Student: The target is a Sel1 repeat family protein from Persicobacter. Its largely helical site mixes aromatic and aliphatic side chains with glutamines and charges. How can a nanobody cover the greasy parts while satisfying the polar ones?

Target: MALQWNVYALKDQQATISKAQQAFVQQQYEDCLQLSQQALSEGDNDEAQLLEGLSYWYLGKKKSAEKSLKKAEKMGNLKACQILKSWKQ

Starting nanobody: QVQLQESGGGLVQAGGSLRLSCAASGTDSEIVGMGWYRQAPGKEREFVATIIFYGLTFYADSVKGRFTISRDNAKNTVYLQMNSLKPEDTAVYYCAVQLASDRKETYWGQGTQVTVSS

Here is the predicted structure of the unmutated complex.
Amino acid sequence: MALQWNVYALKDQQATISKAQQAFVQQQYEDCLQLSQQALSEGDNDEAQLLEGLSYWYLGKKKSAEKSLKKAEKMGNLKACQILKSWKQ
Amino acid sequence: QVQLQESGGGLVQAGGSLRLSCAASGTDSEIVGMGWYRQAPGKEREFVATIIFYGLTFYADSVKGRFTISRDNAKNTVYLQMNSLKPEDTAVYYCAVQLASDRKETYWGQGTQVTVSS
């Protein structure tokens, strides 16, 4: 039961992340933010953390964006690393 | 006011290639996102590809491996290289741009027709 639940939870998170990315590319940044945070409530994930950071940034919330991107970078997300590196210059 | 000039559309046989261009002008604001969307007759506009910040790219699943988005920052121009074209790629392709001065607003081009014959 616990193993099956973990498999379903991972599938739910992946579906939520896919919806978050779809919202992001359609410039629906508030929707992307909510979906990314829902995915993160189900467990750590570097893509969800990146999408949260990008959503905050497009919404004009620079400090929140930086916090989220630093978390994504610590998870090994290369895109977050590239963004943060460019912001230091 | 930002102005977008799309070019590069046309008629091509399946399996062929086209390269779309979109040049942005009329703004002093930094361009923080450039992308391509398409609309076939009777369908809603759908996402194709976007390039943001310093080269981060996103692609629709239907075009991954066939289309490549790129940007020339000096010319404020975005390109879409479309290879292995299919009849399903037939649509009007729209350029979309986002400015640092108003990141939530999207500016659209007039569209360029791409027609892929079998």

Tutor: That depends on the position. The structures here are models, so every effect on binding is a prediction and none is a measurement. Numbering runs sequentially along each chain, with no antibody scheme. Replacements are always in the binder, and each trial is compared with the incumbent, the best design so far.

Student: What do Gln98Ile and Arg103Trp do together in CDR3?

Tutor: Predicted affinity falls sharply. Gln98 hydrogen-bonds to target Tyr29, while Arg103 bonds to the backbone of target Trp57 and lies against that residue and target Tyr58. The variant has no reliable pose. Losing those polar groups may matter, but neither replacement can be blamed individually.

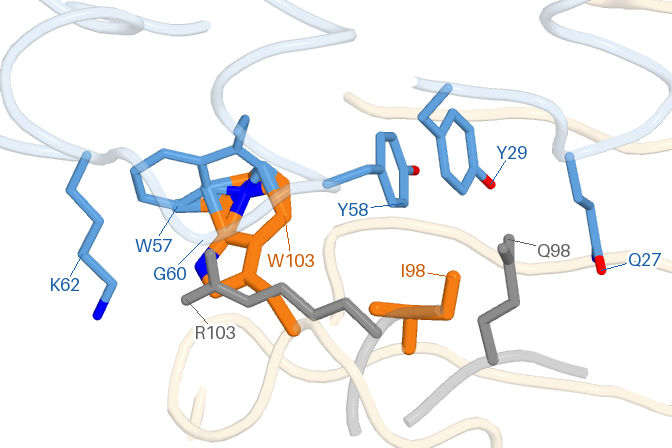
Arg103Trp and Gln98Ile near target Tyr29, Trp57 and Tyr58, with old side chains gray, new ones orange and target residues blue. Only one of the repeated predictions is pictured each time, with dashes for its possible hydrogen bonds; the text counts only contacts that most of the models share.

Student: And Phe58Asp, in CDR2?

Tutor: It is predicted to be very harmful. The ring rests on target Gln21, Phe24 and Val25, and with aspartate no convincing complex forms. A short, charged side chain probably cannot cover this mostly nonpolar patch.

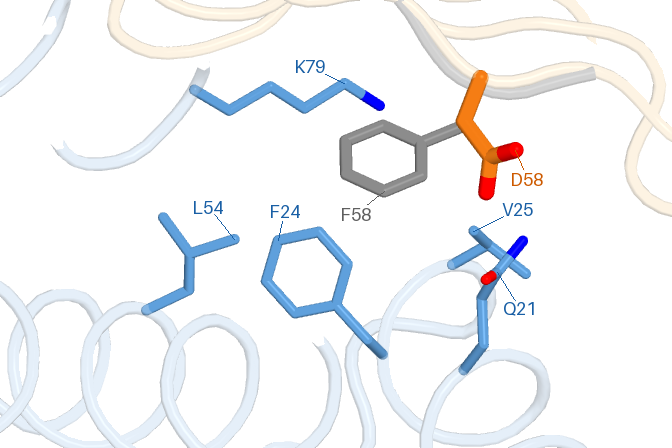
Phe58Asp, laid onto the earlier pose, near target Gln21, Phe24 and Val25.

Student: How about Ile52Leu in CDR2 with Lys104Ser in CDR3?

Tutor: Predicted affinity decreases. Leucine keeps target Phe24 but trades target Leu54 for Tyr58. Serine gives up the lysine's contact with target Leu59 and only grazes the surface. Either change could be responsible.

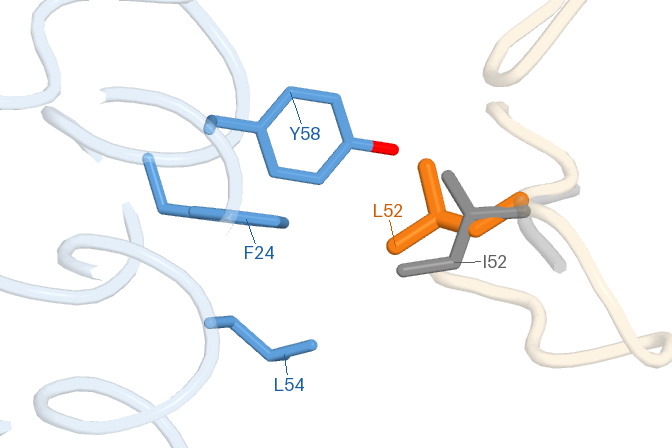
Ile52Leu beside target Phe24, Leu54 and Tyr58.

Student: What about Ile52Val with Arg103His?

Tutor: The pair is predicted to be harmful. The smaller valine loses target Phe24 and Leu54. Histidine still lies against target Trp57 and Tyr58, but its backbone partner shifts from the former to the latter. Binder Val32 and Thr57 also lose backbone hydrogen bonds, so the cost may be spread around.

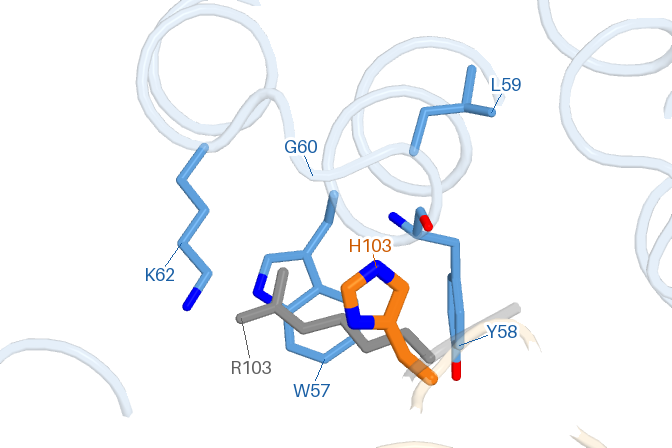
Arg103His beside target Trp57 and Tyr58.

Student: What happens with Phe58Tyr?

Tutor: Predicted affinity holds about steady, and the incumbent stays. Tyrosine covers the same target Gln21, Phe24 and Val25, which suggests that the shared ring does the work.

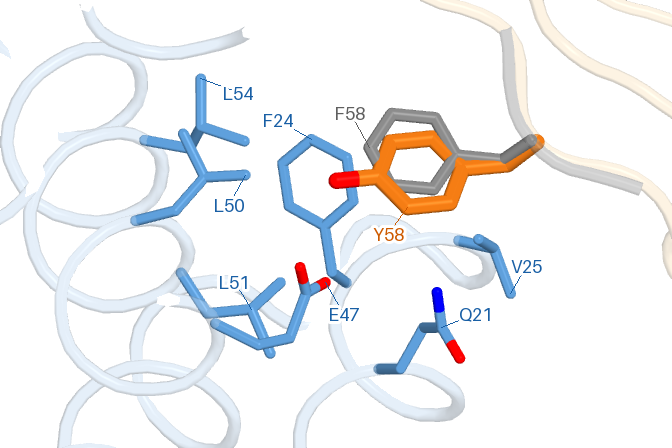
Phe58Tyr beside target Gln21, Phe24 and Val25.

Student: And Val32Phe in CDR1 with Phe53Tyr in CDR2?

Tutor: Predicted affinity decreases steeply. Val32 touches target Trp57, and Phe53 sits among target Leu54, Trp57 and Ile83. The variant cannot be placed with confidence. Extra bulk or a hydroxyl in greasy surroundings might be the cause, but the trial cannot separate them.

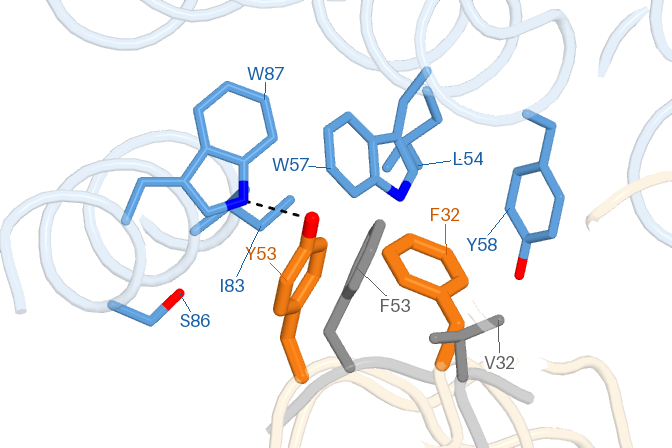
Phe53Tyr and Val32Phe near target Leu54, Trp57 and Ile83.

Student: What does Arg103Gly do?

Tutor: Predicted affinity falls. Glycine removes a positive charge near target Lys62, but also the backbone bond to target Trp57 and the packing on target Trp57 and Tyr58. Arginine's reach seems worth more than any repulsion costs.

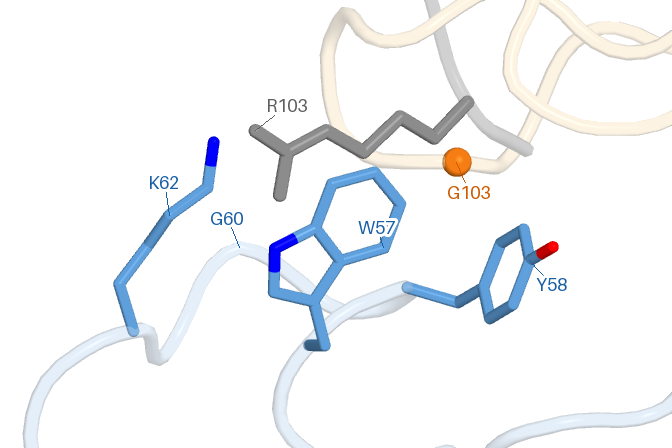
Arg103Gly near target Trp57, Tyr58 and Lys62.

Student: How do Ile52Asn and Phe53Glu fare?

Tutor: Together they are predicted to be severely harmful. The original residues cover target Phe24, Leu54, Trp57 and Ile83, and the variant finds no dependable pose. Burying an amide and a carboxylate there would probably cost their bonds to water with little in return.

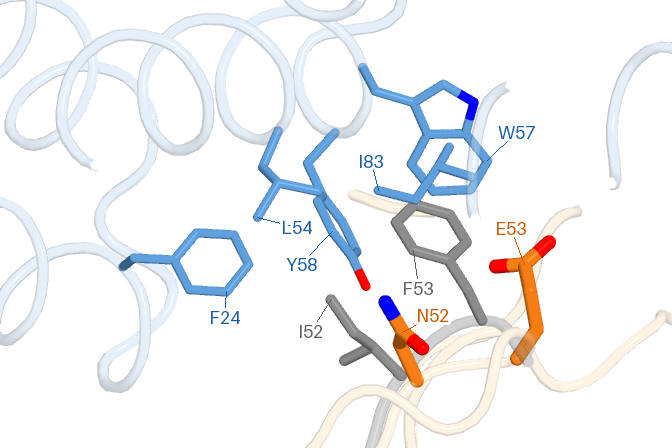
Phe53Glu and Ile52Asn, laid onto the earlier pose, near target Phe24, Leu54, Trp57 and Ile83.

Student: And Thr106Asn, in CDR3?

Tutor: Predicted affinity rises, making this the incumbent. Threonine only brushes target Gln27, whereas asparagine rests against it and forms a hydrogen bond. Amides can both donate and accept, so the two plausibly suit each other. Nearby, binder Gln98 gains contact with Gln27, and binder Lys104 with target Tyr29.

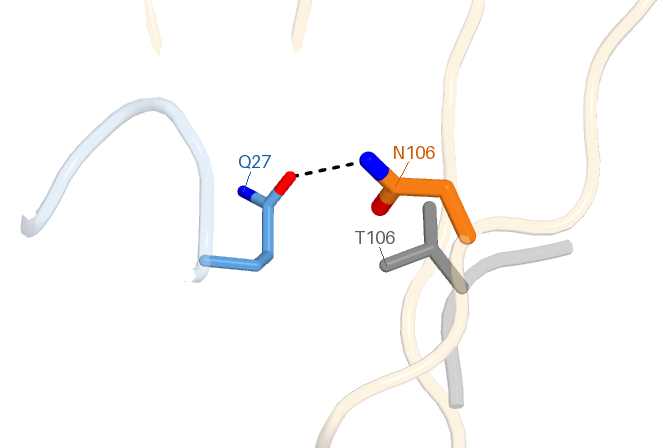
Thr106Asn beside target Gln27.

Student: With Asn106 in place, what does Phe53Pro do?

Tutor: It is predicted to be harmful. Proline loses target Leu54, Trp57 and Ile83 and scarcely reaches target Tyr58. It is nonpolar but probably too short, and it also constrains the loop's backbone.

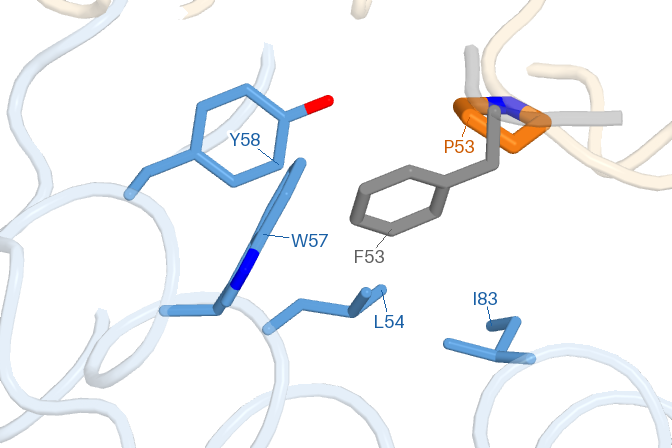
Phe53Pro near target Leu54, Trp57, Tyr58 and Ile83.

Student: What about Phe53Ile with Phe58Trp?

Tutor: Predicted affinity falls a long way. Isoleucine keeps only target Trp57, losing Leu54 and Ile83. Tryptophan retains target Gln21 and Phe24 and adds Leu54 and Lys79, while binder Tyr54 bonds to target Trp87. New contacts evidently guarantee nothing, though which replacement hurts is unresolved.

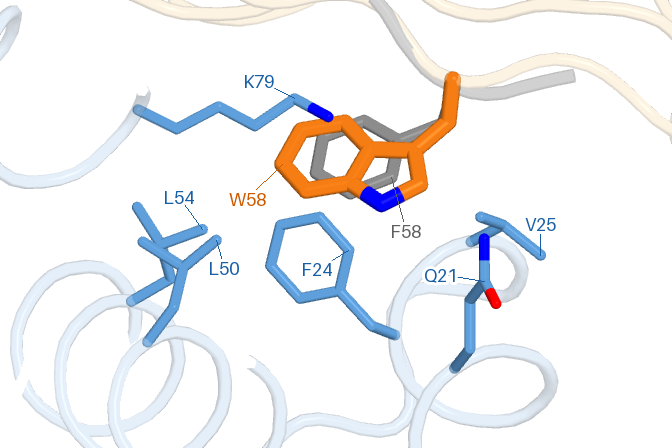
Phe58Trp among target Gln21, Phe24, Leu54 and Lys79.

Student: And Lys104Leu?

Tutor: Predicted affinity decreases. In the incumbent, lysine lies against target Tyr29 and forms a salt bridge with target Glu30. Leucine preserves the packing but cannot pair with the acid, which likely contributes. Binder Val32 also loses its backbone bond to target Tyr58.

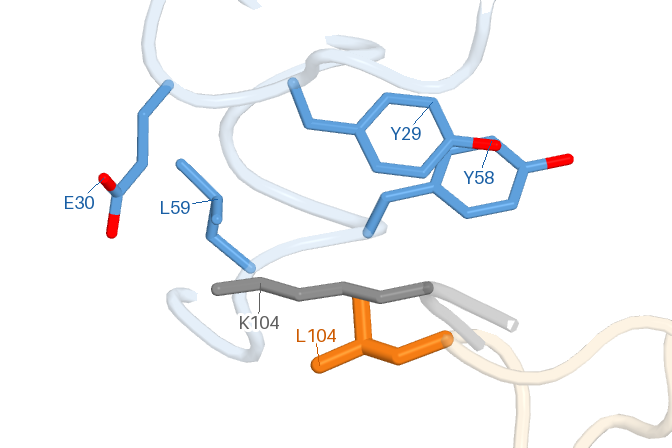
Lys104Leu beside target Tyr29 and Glu30.

Student: What comes of Tyr54Phe, in CDR2?

Tutor: It is predicted to be harmless, with no real gain, so it is not kept. Tyrosine touches target Ser86; phenylalanine adds target Ile83 and Trp87, plus a backbone bond to target Gln82. The hydroxyl looks dispensable, and the contacts do not explain why the additions bring nothing.

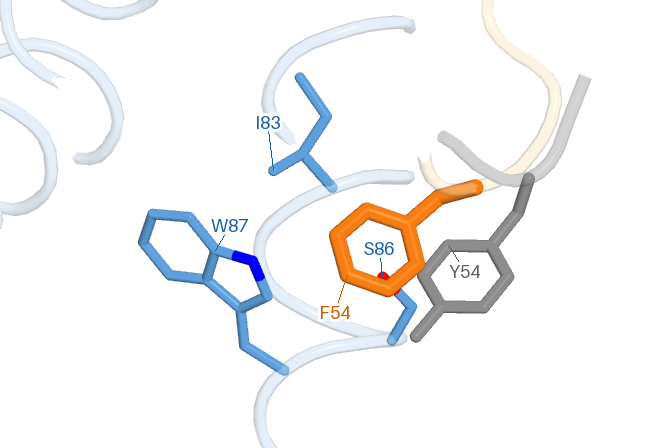
Tyr54Phe beside target Ile83, Ser86 and Trp87.

Student: How does Gln98Val fare?

Tutor: There is a large decrease in predicted affinity. Glutamine rests on target Gln27 and hydrogen-bonds to target Tyr29, while valine loses both and meets target Tyr58 instead. This replacement is isolated, so it suggests that the position needs the amide's reach and polarity.

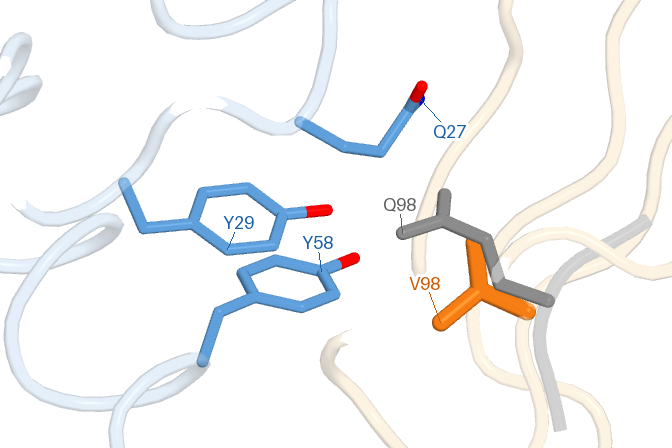
Gln98Val near target Gln27, Tyr29 and Tyr58.

Student: What does Phe58Tyr do alongside Asn106?

Tutor: Predicted affinity is essentially unchanged, and phenylalanine stays. Tyrosine adds target Val25 to Gln21 and Phe24, but binder Leu56 loses target Ile83 and binder Gln98 loses target Gln27. These shifts may cancel.

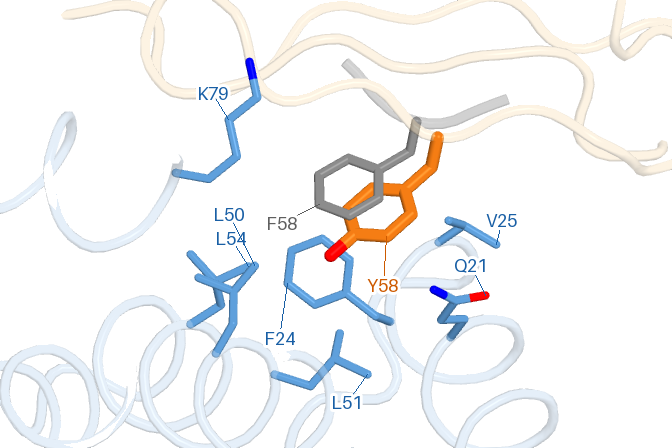
Phe58Tyr near target Gln21, Phe24 and Val25.

Student: And Leu56Val, in CDR2?

Tutor: It is predicted to be helpful and joins Asn106 in the incumbent. Valine touches the same target Lys79 and Ile83, so its own contacts do not explain the gain. Perhaps its smaller size lets the loop settle differently: binder Val32 and Phe53 gain target Tyr58, and the backbone of binder Tyr54 bonds to target Gln82, although binder Ile52 loses some packing.

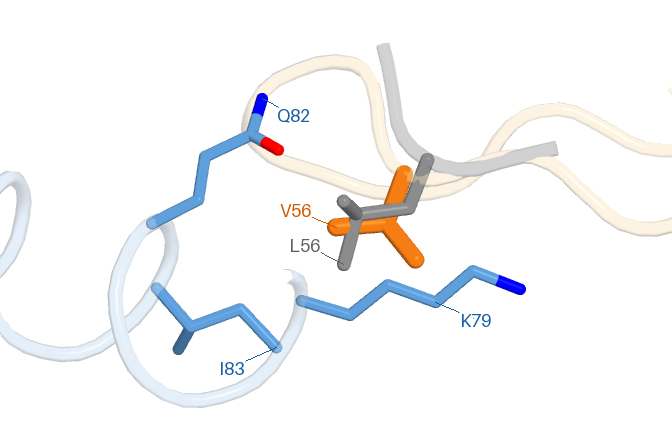
Leu56Val beside target Lys79, Gln82 and Ile83.

Student: What does Phe58Tyr do with Val56 present?

Tutor: Here predicted affinity falls. Tyrosine keeps target Gln21, Phe24 and Leu54, adds Val25 and hydrogen-bonds to target Glu47. Those contacts do not account for the decline, but they show that a replacement's predicted effect can depend on the rest of the design.

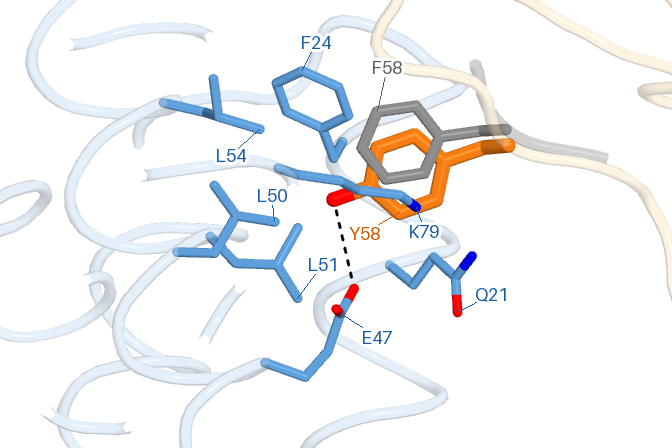
Phe58Tyr near target Gln21, Phe24, Glu47 and Leu54.

Student: What about Phe53Leu with Tyr54Gly?

Tutor: Predicted affinity increases, and both are kept. Leucine holds target Trp57, Tyr58 and Ile83 and trades Leu54 for Trp87. Glycine sheds the tyrosine's packing but keeps the backbone bond to target Gln82, which binder Gly55 now bonds to as well. Binder Ile52 regains target Phe24. A more flexible turn may fit better, but neither replacement earns the credit alone.

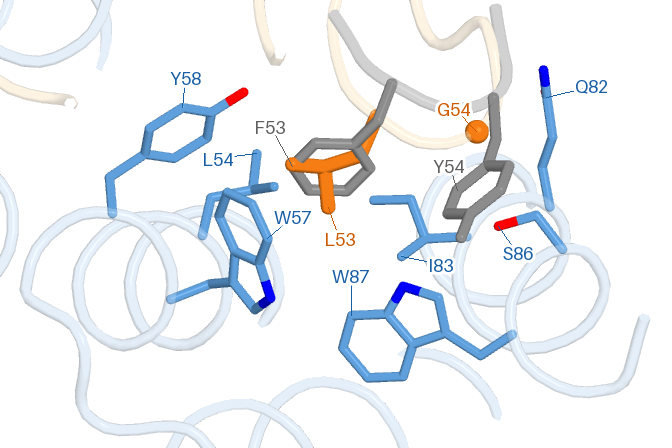
Phe53Leu and Tyr54Gly near target Trp57, Tyr58, Gln82, Ile83 and Trp87.

Student: Which design is best overall?

Tutor: The one carrying Phe53Leu, Tyr54Gly, Leu56Val and Thr106Asn. Its predicted affinity is far above the starting design's, and its interface is modeled with confidence.

Final nanobody: QVQLQESGGGLVQAGGSLRLSCAASGTDSEIVGMGWYRQAPGKEREFVATIILGGVTFYADSVKGRFTISRDNAKNTVYLQMNSLKPEDTAVYYCAVQLASDRKENYWGQGTQVTVSS

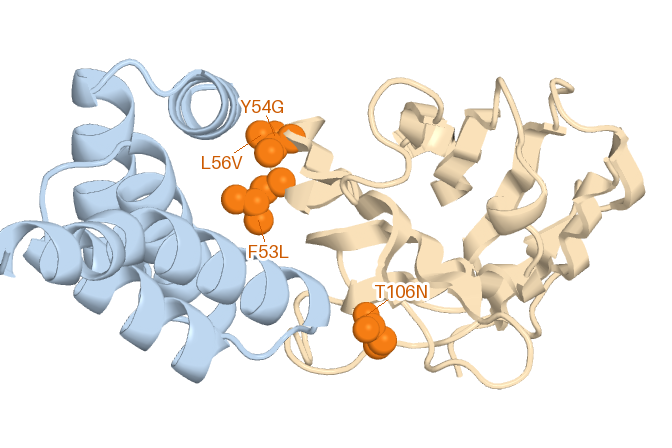
The whole final complex, with the target pale blue, the binder pale orange and side chains that differ from the start as orange spheres.

Student: So what does this target want from a binder?

Tutor: The predictions favor a nonpolar CDR2 over the target's Phe24, Leu54, Trp57, Tyr58 and Ile83. That means binder Ile52, Phe58, a compact Val56, and leucine at 53 paired with glycine at 54, with the loop's backbone bonding to target Gln82 and Lys79. Binder Val32 adds packing, while framework Tyr37 and Phe47, never varied, meet the target around Val25.

In CDR3 they favor polar side chains with specific partners: binder Gln98 for target Tyr29, Arg103 for target Trp57, Lys104 for target Glu30 and Asn106 for target Gln27. They argue against aspartate at 58, proline at 53, polar residues at 52 and 53 together, and stripping the polar ends from 98, 103 or 104. Larger rings at 32 and 58 are suspect, though they appear only in paired replacements.